Scientist: An arginine on one strand of the target sits between glutamates from the antibody's heavy and light chains. The target is a PASTA domain of PknB, a serine/threonine kinase from Mycobacterium tuberculosis.

Its sequence is: GPEQREIPDVSTLTYAEAVKKLTAAGFGRFKQANSPSTPELVGKVIGTNPPANQTSAITNVVIIIVGS

The starting Fv is: VH: EVQLVESGGGLVQPGGSLRLSCAASGFTLSDYIMNWVRQAPGKGLEWVGEIYWPTPSGTTHYAESVKGRFTISRDDSKNSLYLQMNSLKTEDTAVYYCARDNNGYDSSDGYYLGLDPWGQGTTVTVSS VL: DIVMTQTPLSLSVTPGQPASISCKSSQSSLGYLVPIVPNWVLQKPGQSPQRLIYENSKRASGVPDRFSGSGSGTDFTLKISRVEAEDVGVYYCMQALRETTFGQGTKLEIK

A model of the two together, with the target as the first chain:
Amino acid sequence: GPEQREIPDVSTLTYAEAVKKLTAAGFGRFKQANSPSTPELVGKVIGTNPPANQTSAITNVVIIIVGS
Amino acid sequence: EVQLVESGGGLVQPGGSLRLSCAASGFTLSDYIMNWVRQAPGKGLEWVGEIYWPTPSGTTHYAESVKGRFTISRDDSKNSLYLQMNSLKTEDTAVYYCARDNNGYDSSDGYYLGLDPWGQGTTVTVSS
Amino acid sequence: DIVMTQTPLSLSVTPGQPASISCKSSQSSLGYLVPIVPNWVLQKPGQSPQRLIYENSKRASGVPDRFSGSGSGTDFTLKISRVEAEDVGVYYCMQALRETTFGQGTKLEIK
Repeated sequence: GPEQREIPDVSTLTYAEAVKKLTAAGFGRFKQANSPSTPELVGKVIGTNPPANQTSAITNVVIIIVGS
Repeated sequence: EVQLVESGGGLVQPGGSLRLSCAASGFTLSDYIMNWVRQAPGKGLEWVGEIYWPTPSGTTHYAESVKGRFTISRDDSKNSLYLQMNSLKTEDTAVYYCARDNNGYDSSDGYYLGLDPWGQGTTVTVSS
Repeated sequence: DIVMTQTPLSLSVTPGQPASISCKSSQSSLGYLVPIVPNWVLQKPGQSPQRLIYENSKRASGVPDRFSGSGSGTDFTLKISRVEAEDVGVYYCMQALRETTFGQGTKLEIK
């Protein structure tokens, strides 16, 4: 099966910074989702799907959830 | 006005090769995920593959039906997308569309925007 | 893959009457914060596909307000409140969260 890697924690980064960090960890597919957040996290990553520290195939899409 | 214009379709024998082009205008191609979608005669739409922003990702992903035979690339200096099709089969006969995924590198709008715009399509016929 | 299933596959409507197209997804979400959110695409005869509805319920630029999208979970609907001759074509629901997948299409014709 495809190579597996842990999802790094990208919380509090910008979307672009998160994409960069995830790419460095071996992931290559990304989509942005938006979810309500506290004011200080508006425009910042609040989480991913699959979540940080979970193992996922590097061919899977990592959804990067940005506060809005 | 944003536009995509495909070219390079034609008649080709099984086992042959063909390269399709998609010229973008009105936007910077390298800011977006770009897609190829095809439609066999009388059939529905079928996703072929995608290519991500060149930096930091640049990855390509393909439908199983074309993996290993088709290669998506782009030339950012020409604001153009390409589909190299090798080892063509009769079941690859279709109109081929390029389409922009609006979930761009620096987008705040999320995955919800779908594909827009679409090009006019270019026809590939694979026949003996 | 997320499978999108449309019903009906063909629809014949008297001008001025409503039409409704159902789209069901094979799953409701990829997790708590990532729902499946469909788009609708219209392909008029002899034309390329064009975006009709995005984000489940938002009309693309230039799309008349007689078109509306709704639904949640796995069940989504496109409605045309009053069908006009220019509405003929094939309607596809789709999702672009993971691999982009399309429904089978619903061909709308005028009686």

Colleague: That is Arg29. Numbering runs sequentially along each chain, and residues not called heavy or light belong to the target. Every structure and outcome here is computed, with no binding measured.

Scientist: The first trial changes heavy Asn103 to Val and light Glu99 to Gln. The asparagine touches Lys31 and Gln32, hydrogen-bonding to the latter's backbone, and the glutamate forms a salt bridge with Arg29. What happens?

Colleague: The pair is predicted to be very harmful, so the starting design stays. No reliable pose emerges. Valine's side chain cannot hydrogen-bond and glutamine has no charge, so either loss could matter.

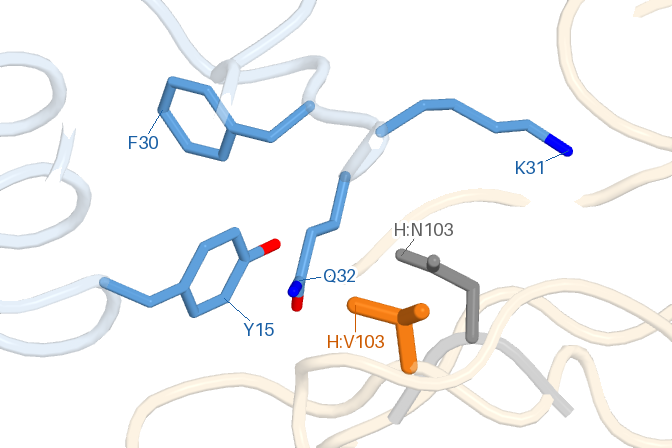
Heavy Asn103 (gray) to Val (orange), with target Tyr15, Phe30, Lys31 and Gln32 in blue. Each close-up shows one of several predicted models, with close polar atoms joined by dashes; a bond that most other predictions lack is treated as absent in the text.

Scientist: What about heavy Pro56 to Arg with light Arg98 to Glu? The proline rests against helix residues Val19, Lys20 and Thr23, and the old arginine against Val61.

Colleague: Together they are predicted to impair binding and are dropped. The pose is too uncertain to explain why.

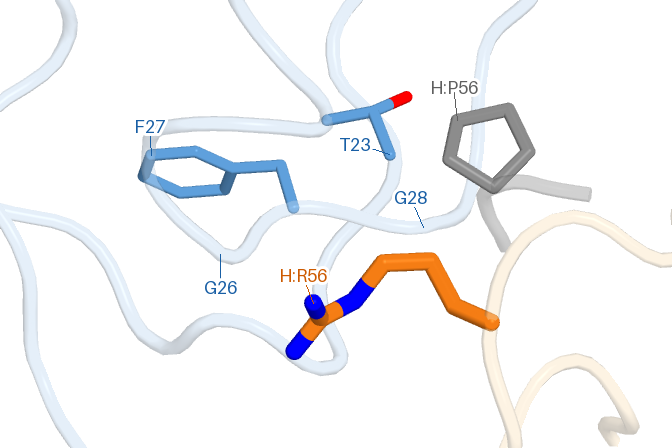
Heavy Pro56 to Arg near target Thr23, Gly26 and Phe27, with the old binder overlaid on the new pose.

Scientist: And heavy Tyr52 to Gln with heavy Tyr105 to Arg? The first tyrosine lies against Arg29 and Phe30, bonding to the Phe30 backbone. The second covers Ala16 and Val19.

Colleague: This is predicted to improve binding greatly and becomes the best design so far. Glutamine keeps the backbone bond and the Arg29 contact, while the new arginine just grazes Tyr15. A slimmer polar side chain may suit that strand, though either replacement could be responsible.

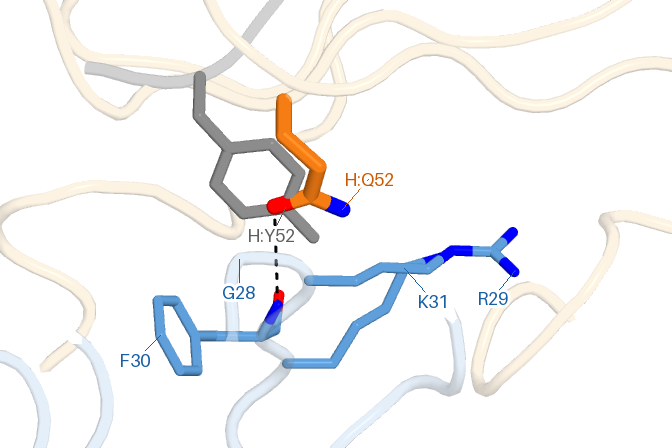
Heavy Tyr52 to Gln beside target Arg29, Phe30 and Lys31.

Scientist: Next come heavy Asn103 to Ser and heavy Ser107 to Gly. The asparagine still meets Lys31 and Gln32, and the old serine brushes Gln32.

Colleague: They are predicted to be harmless, but bring no gain and are not kept. Both new residues hydrogen-bond to Gln32, while heavy Tyr111 leaves Ala33. Serine's hydroxyl seems able to stand in for the amide.

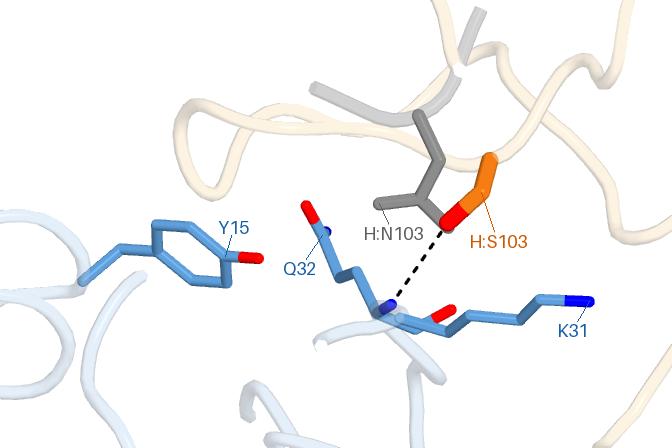
Heavy Asn103 to Ser with target Tyr15, Lys31 and Gln32.

Scientist: How about heavy Trp53 to Phe and heavy Tyr112 to Gln? The tryptophan sits on Val19 and Phe30, and the tyrosine hardly reaches Asn34.

Colleague: Predicted binding is about unchanged, so neither carries forward. Phenylalanine touches Tyr15, Val19 and Phe30, and glutamine finds no lasting partner. A smaller ring apparently suffices for this hydrophobic patch.

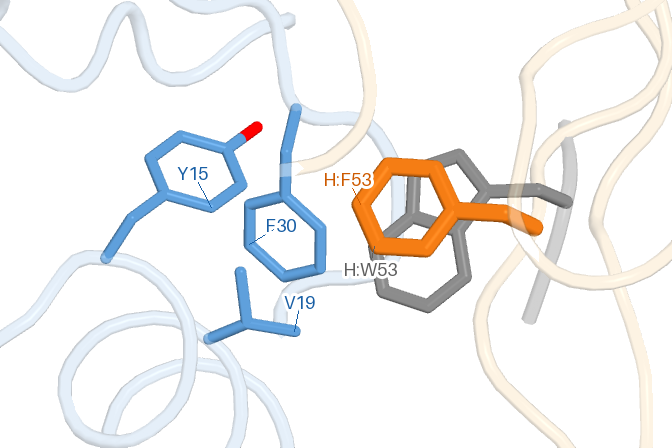
Heavy Trp53 to Phe with target Tyr15, Val19 and Phe30.

Scientist: Another trial combines heavy Asn103 to Ser, light Arg98 to Glu and light Glu99 to Asp. Beforehand, the asparagine contacts Lys31 and Gln32, the arginine touches Val61 and bonds through its backbone to Lys31, and the glutamate pairs with Arg29.

Colleague: The trio is predicted to be helpful, and all are kept. Serine retains the Gln32 backbone bond, aspartate retains the salt bridge, and the light Glu98 backbone bonds to both Arg29 and Lys31. Light Glu55 also gains a bond to Asn34. Swapping positive charge for negative plausibly suits this basic strand, but that effect is not isolated.

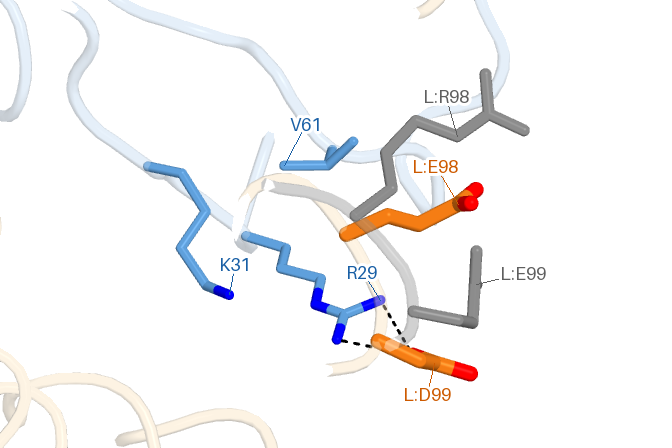
Light Arg98 to Glu and light Glu99 to Asp with target Arg29, Lys31 and Val61.

Scientist: Now heavy Trp53 to Phe comes with light Tyr32 to Asn. Here the tryptophan meets Tyr15, Val19 and Phe30, while the tyrosine touches Pro51 and its backbone bonds to Asn49.

Colleague: These are predicted to improve binding slightly, giving a new best design so far. Phenylalanine keeps only Tyr15, and asparagine skims Asn49. The benefit may come from the heavy loop settling, since heavy Gln52, Pro56 and Ser57 gain contacts with Phe30, Val19 and Gly28 respectively.

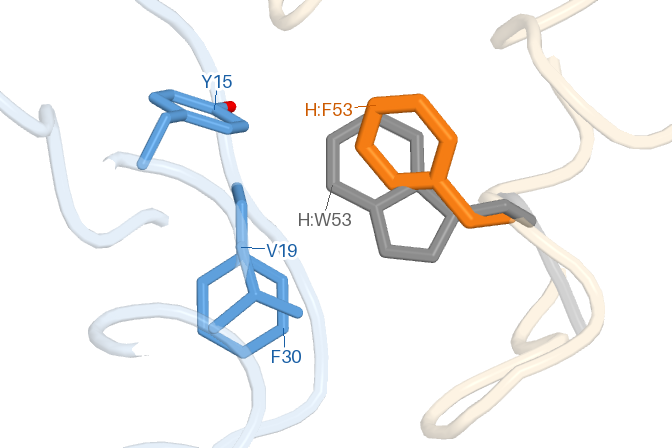
Heavy Trp53 to Phe beside target Tyr15, Val19 and Phe30.

Scientist: What of heavy Ser103 to Tyr with light Leu97 to Trp? The serine bonds to the Gln32 backbone, and the leucine leans on Ile63.

Colleague: They are predicted to impair binding severely and are discarded. Tyrosine touches Gln32 without that bond, and tryptophan spreads over Gln32, Ala33 and Ile63. Heavy Gly104 and Leu113 lose their hold on Gln32, suggesting that the large rings displace their neighbours.

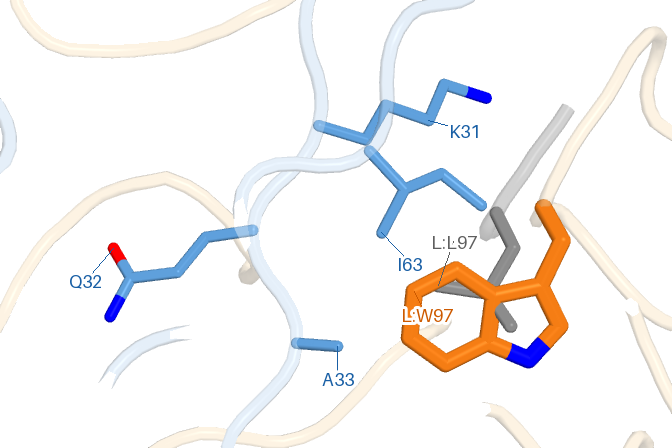
Light Leu97 to Trp with target Gln32, Ala33 and Ile63.

Scientist: Then there are heavy Gln52 to Tyr, heavy Arg105 to Tyr and heavy Leu113 to Gly. The glutamine contacts Arg29 and Phe30, the arginine brushes Gln32, and the leucine covers Gln32 and Ala33.

Colleague: This set is predicted to be very harmful, leaving the best design so far unchanged. Heavy Tyr52 lies along Arg29, Phe30 and Lys31 but lacks the Phe30 backbone bond. Heavy Tyr105 only grazes Gln32, and glycine makes no lasting contact. Losing either the bond or the leucine's packing could be costly.

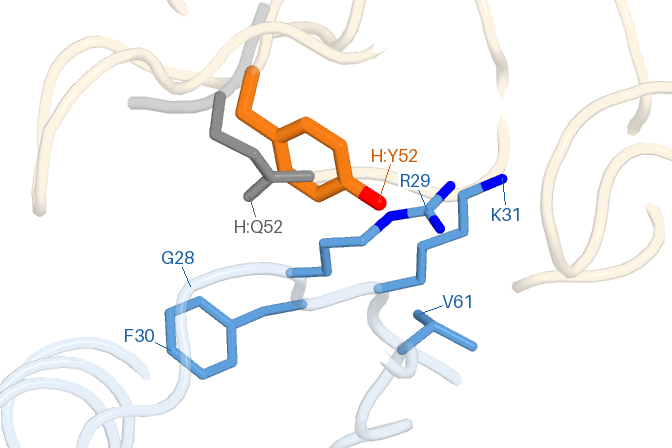
Heavy Gln52 to Tyr with target Arg29, Phe30, Lys31 and Val61.

Scientist: How do heavy Pro56 to Arg and heavy Ser107 to Gly fare? The proline touches Val19 and Thr23, and the serine has no regular target partner.

Colleague: They are predicted to be slightly helpful, and both stay. Arginine lightly meets Thr23 and Ala24, as glycine does Tyr15 and Gln32. Heavy Phe53 gains Phe30, heavy Thr55 gains Thr23 and heavy Gly104 bonds to Tyr15, although heavy Ser57 releases Gly28. Freer loops may fit better. The same arginine appears in an earlier losing pair, so context seems to matter.

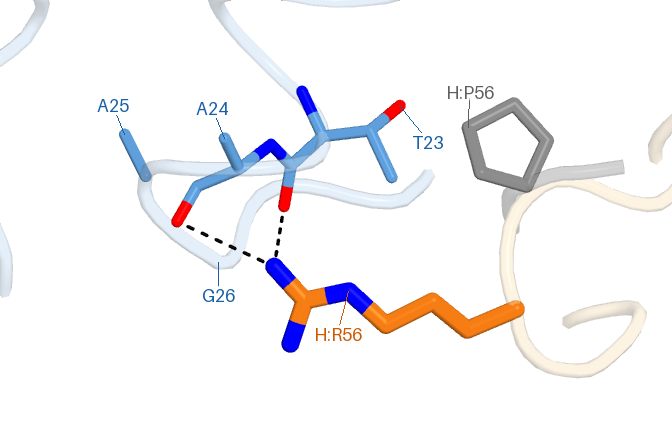
Heavy Pro56 to Arg near target Thr23 and Ala24, with the old binder overlaid on the new pose.

Scientist: And heavy Gln52 to Phe with heavy Arg105 to Tyr? The glutamine touches Arg29 and bonds to the Phe30 backbone, while the arginine skims Tyr15, Ala16 and Val19.

Colleague: That is predicted to impair binding greatly and is set aside. Phenylalanine contacts Arg29, Phe30 and Lys31 but cannot make the bond, and tyrosine just reaches Gln32. Heavy Thr59 also loses its Gly28 bond. Rings seem less suitable here, though these positions never change separately.

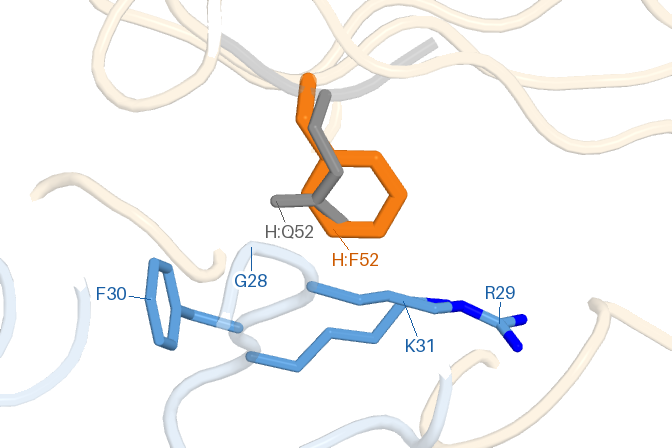
Heavy Gln52 to Phe with target Gly28, Arg29, Phe30 and Lys31.

Scientist: What follows from heavy Thr55 to Val and light Ala96 to Ser? The threonine rests on Thr23, and the alanine's backbone bonds to Lys31.

Colleague: The pair is predicted to be neutral and is not adopted. Valine touches Thr23, Gly28 and Phe30, and serine preserves the backbone bond. Lost Gln32 contacts from heavy Ser103 and Ser108 may offset the extra packing.

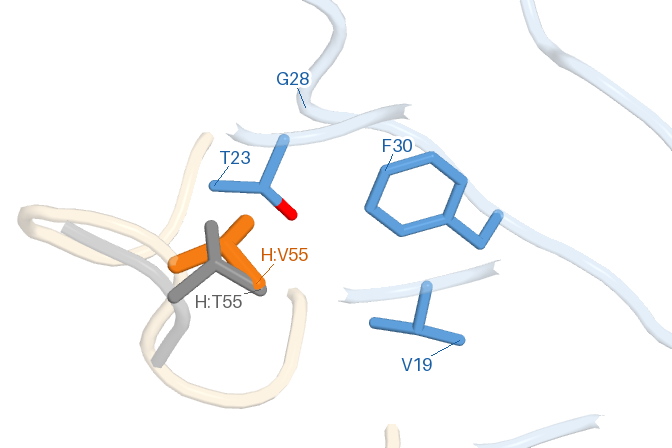
Heavy Thr55 to Val with target Thr23, Gly28 and Phe30.

Scientist: Suppose heavy Thr55 to Val, beside Thr23, comes instead with heavy Gly110 to Asp, where the glycine brushes Asn34?

Colleague: That combination is predicted to be harmful and is dropped. Valine meets Val19 and Thr23, aspartate finds no stable partner, and the same Gln32 contacts go. Since valine is tolerated in the previous trial, suspicion falls on aspartate, perhaps through its charge or reduced flexibility.

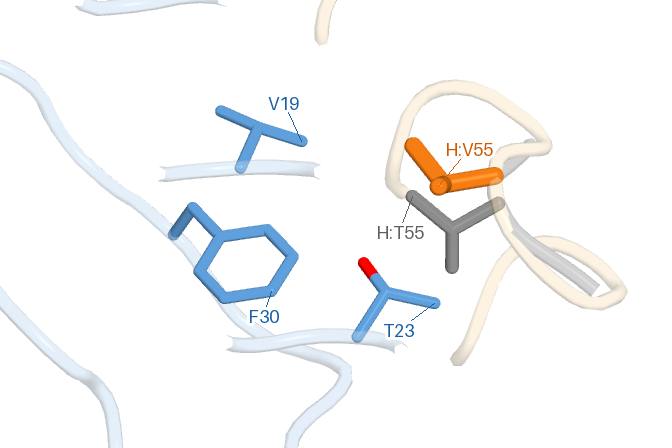
Heavy Thr55 to Val with target Val19, Thr23 and Phe30.

Scientist: Consider heavy Ser103 to Tyr, heavy Leu113 to Ser and light Glu98 to Gln. The old serine and leucine both contact Gln32, and the glutamate's backbone bonds to Lys31.

Colleague: These are predicted to impair binding sharply, so none stays. Tyrosine touches Lys31 and Gln32, this time keeping the Gln32 backbone bond, and glutamine keeps the Lys31 bond. Heavy Ser113 loses contact, and heavy Gly104 and Ser108 lose hydrogen bonds. Added bulk, lost packing or lost charge could each contribute.

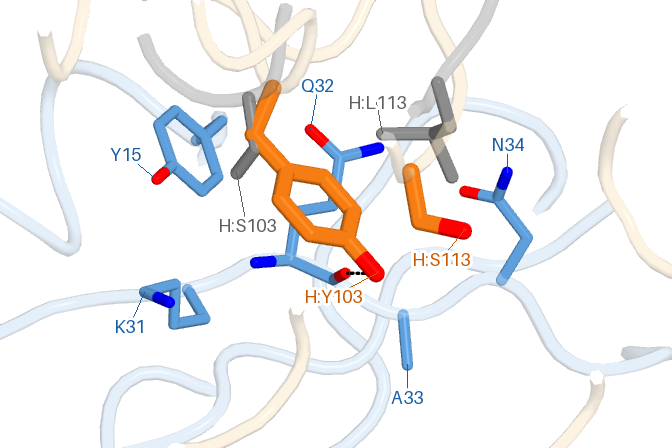
Heavy Ser103 to Tyr and heavy Leu113 to Ser with target Tyr15, Lys31, Gln32 and Ala33.

Scientist: Which design is best overall?

Colleague: It carries heavy Gln52, Phe53, Arg56, Ser103, Arg105 and Gly107, with light Asn32, Glu98 and Asp99. Together they are predicted to improve binding greatly over the start, with a confidently modelled interface.

Its sequence is: VH: EVQLVESGGGLVQPGGSLRLSCAASGFTLSDYIMNWVRQAPGKGLEWVGEIQFPTRSGTTHYAESVKGRFTISRDDSKNSLYLQMNSLKTEDTAVYYCARDNSGRDGSDGYYLGLDPWGQGTTVTVSS VL: DIVMTQTPLSLSVTPGQPASISCKSSQSSLGNLVPIVPNWVLQKPGQSPQRLIYENSKRASGVPDRFSGSGSGTDFTLKISRVEAEDVGVYYCMQALEDTTFGQGTKLEIK

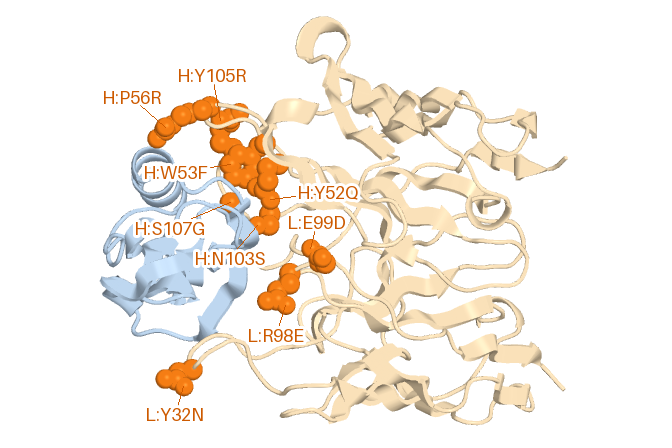
The final complex, with the target pale blue, the binder pale orange and changed side chains as orange spheres.

Scientist: So what does this target want from a binder?

Colleague: The predictions favor acidic partners for Arg29 and Lys31, with heavy Glu50 pairing with both and light Asp99 with Arg29. They favor modest polar side chains bonding to the target's backbone: heavy Thr59 to Gly28, heavy Gln52 to Phe30 and heavy Ser103 to Gln32. Hydrophobic groups flank these, with heavy Phe53 on Val19 and Phe30, heavy Leu113 on Gln32, and light Leu30, Leu33, Val34 and Leu97 over the Ile63 and Ile65 patch.

They disfavor rings at heavy 52 and 105, valine or tyrosine at heavy 103, aspartate at heavy 110, shrinking heavy Leu113, tryptophan at light 97 and neutralizing light 98 or 99. Each warning comes from combined replacements, so blame on any single one remains an inference.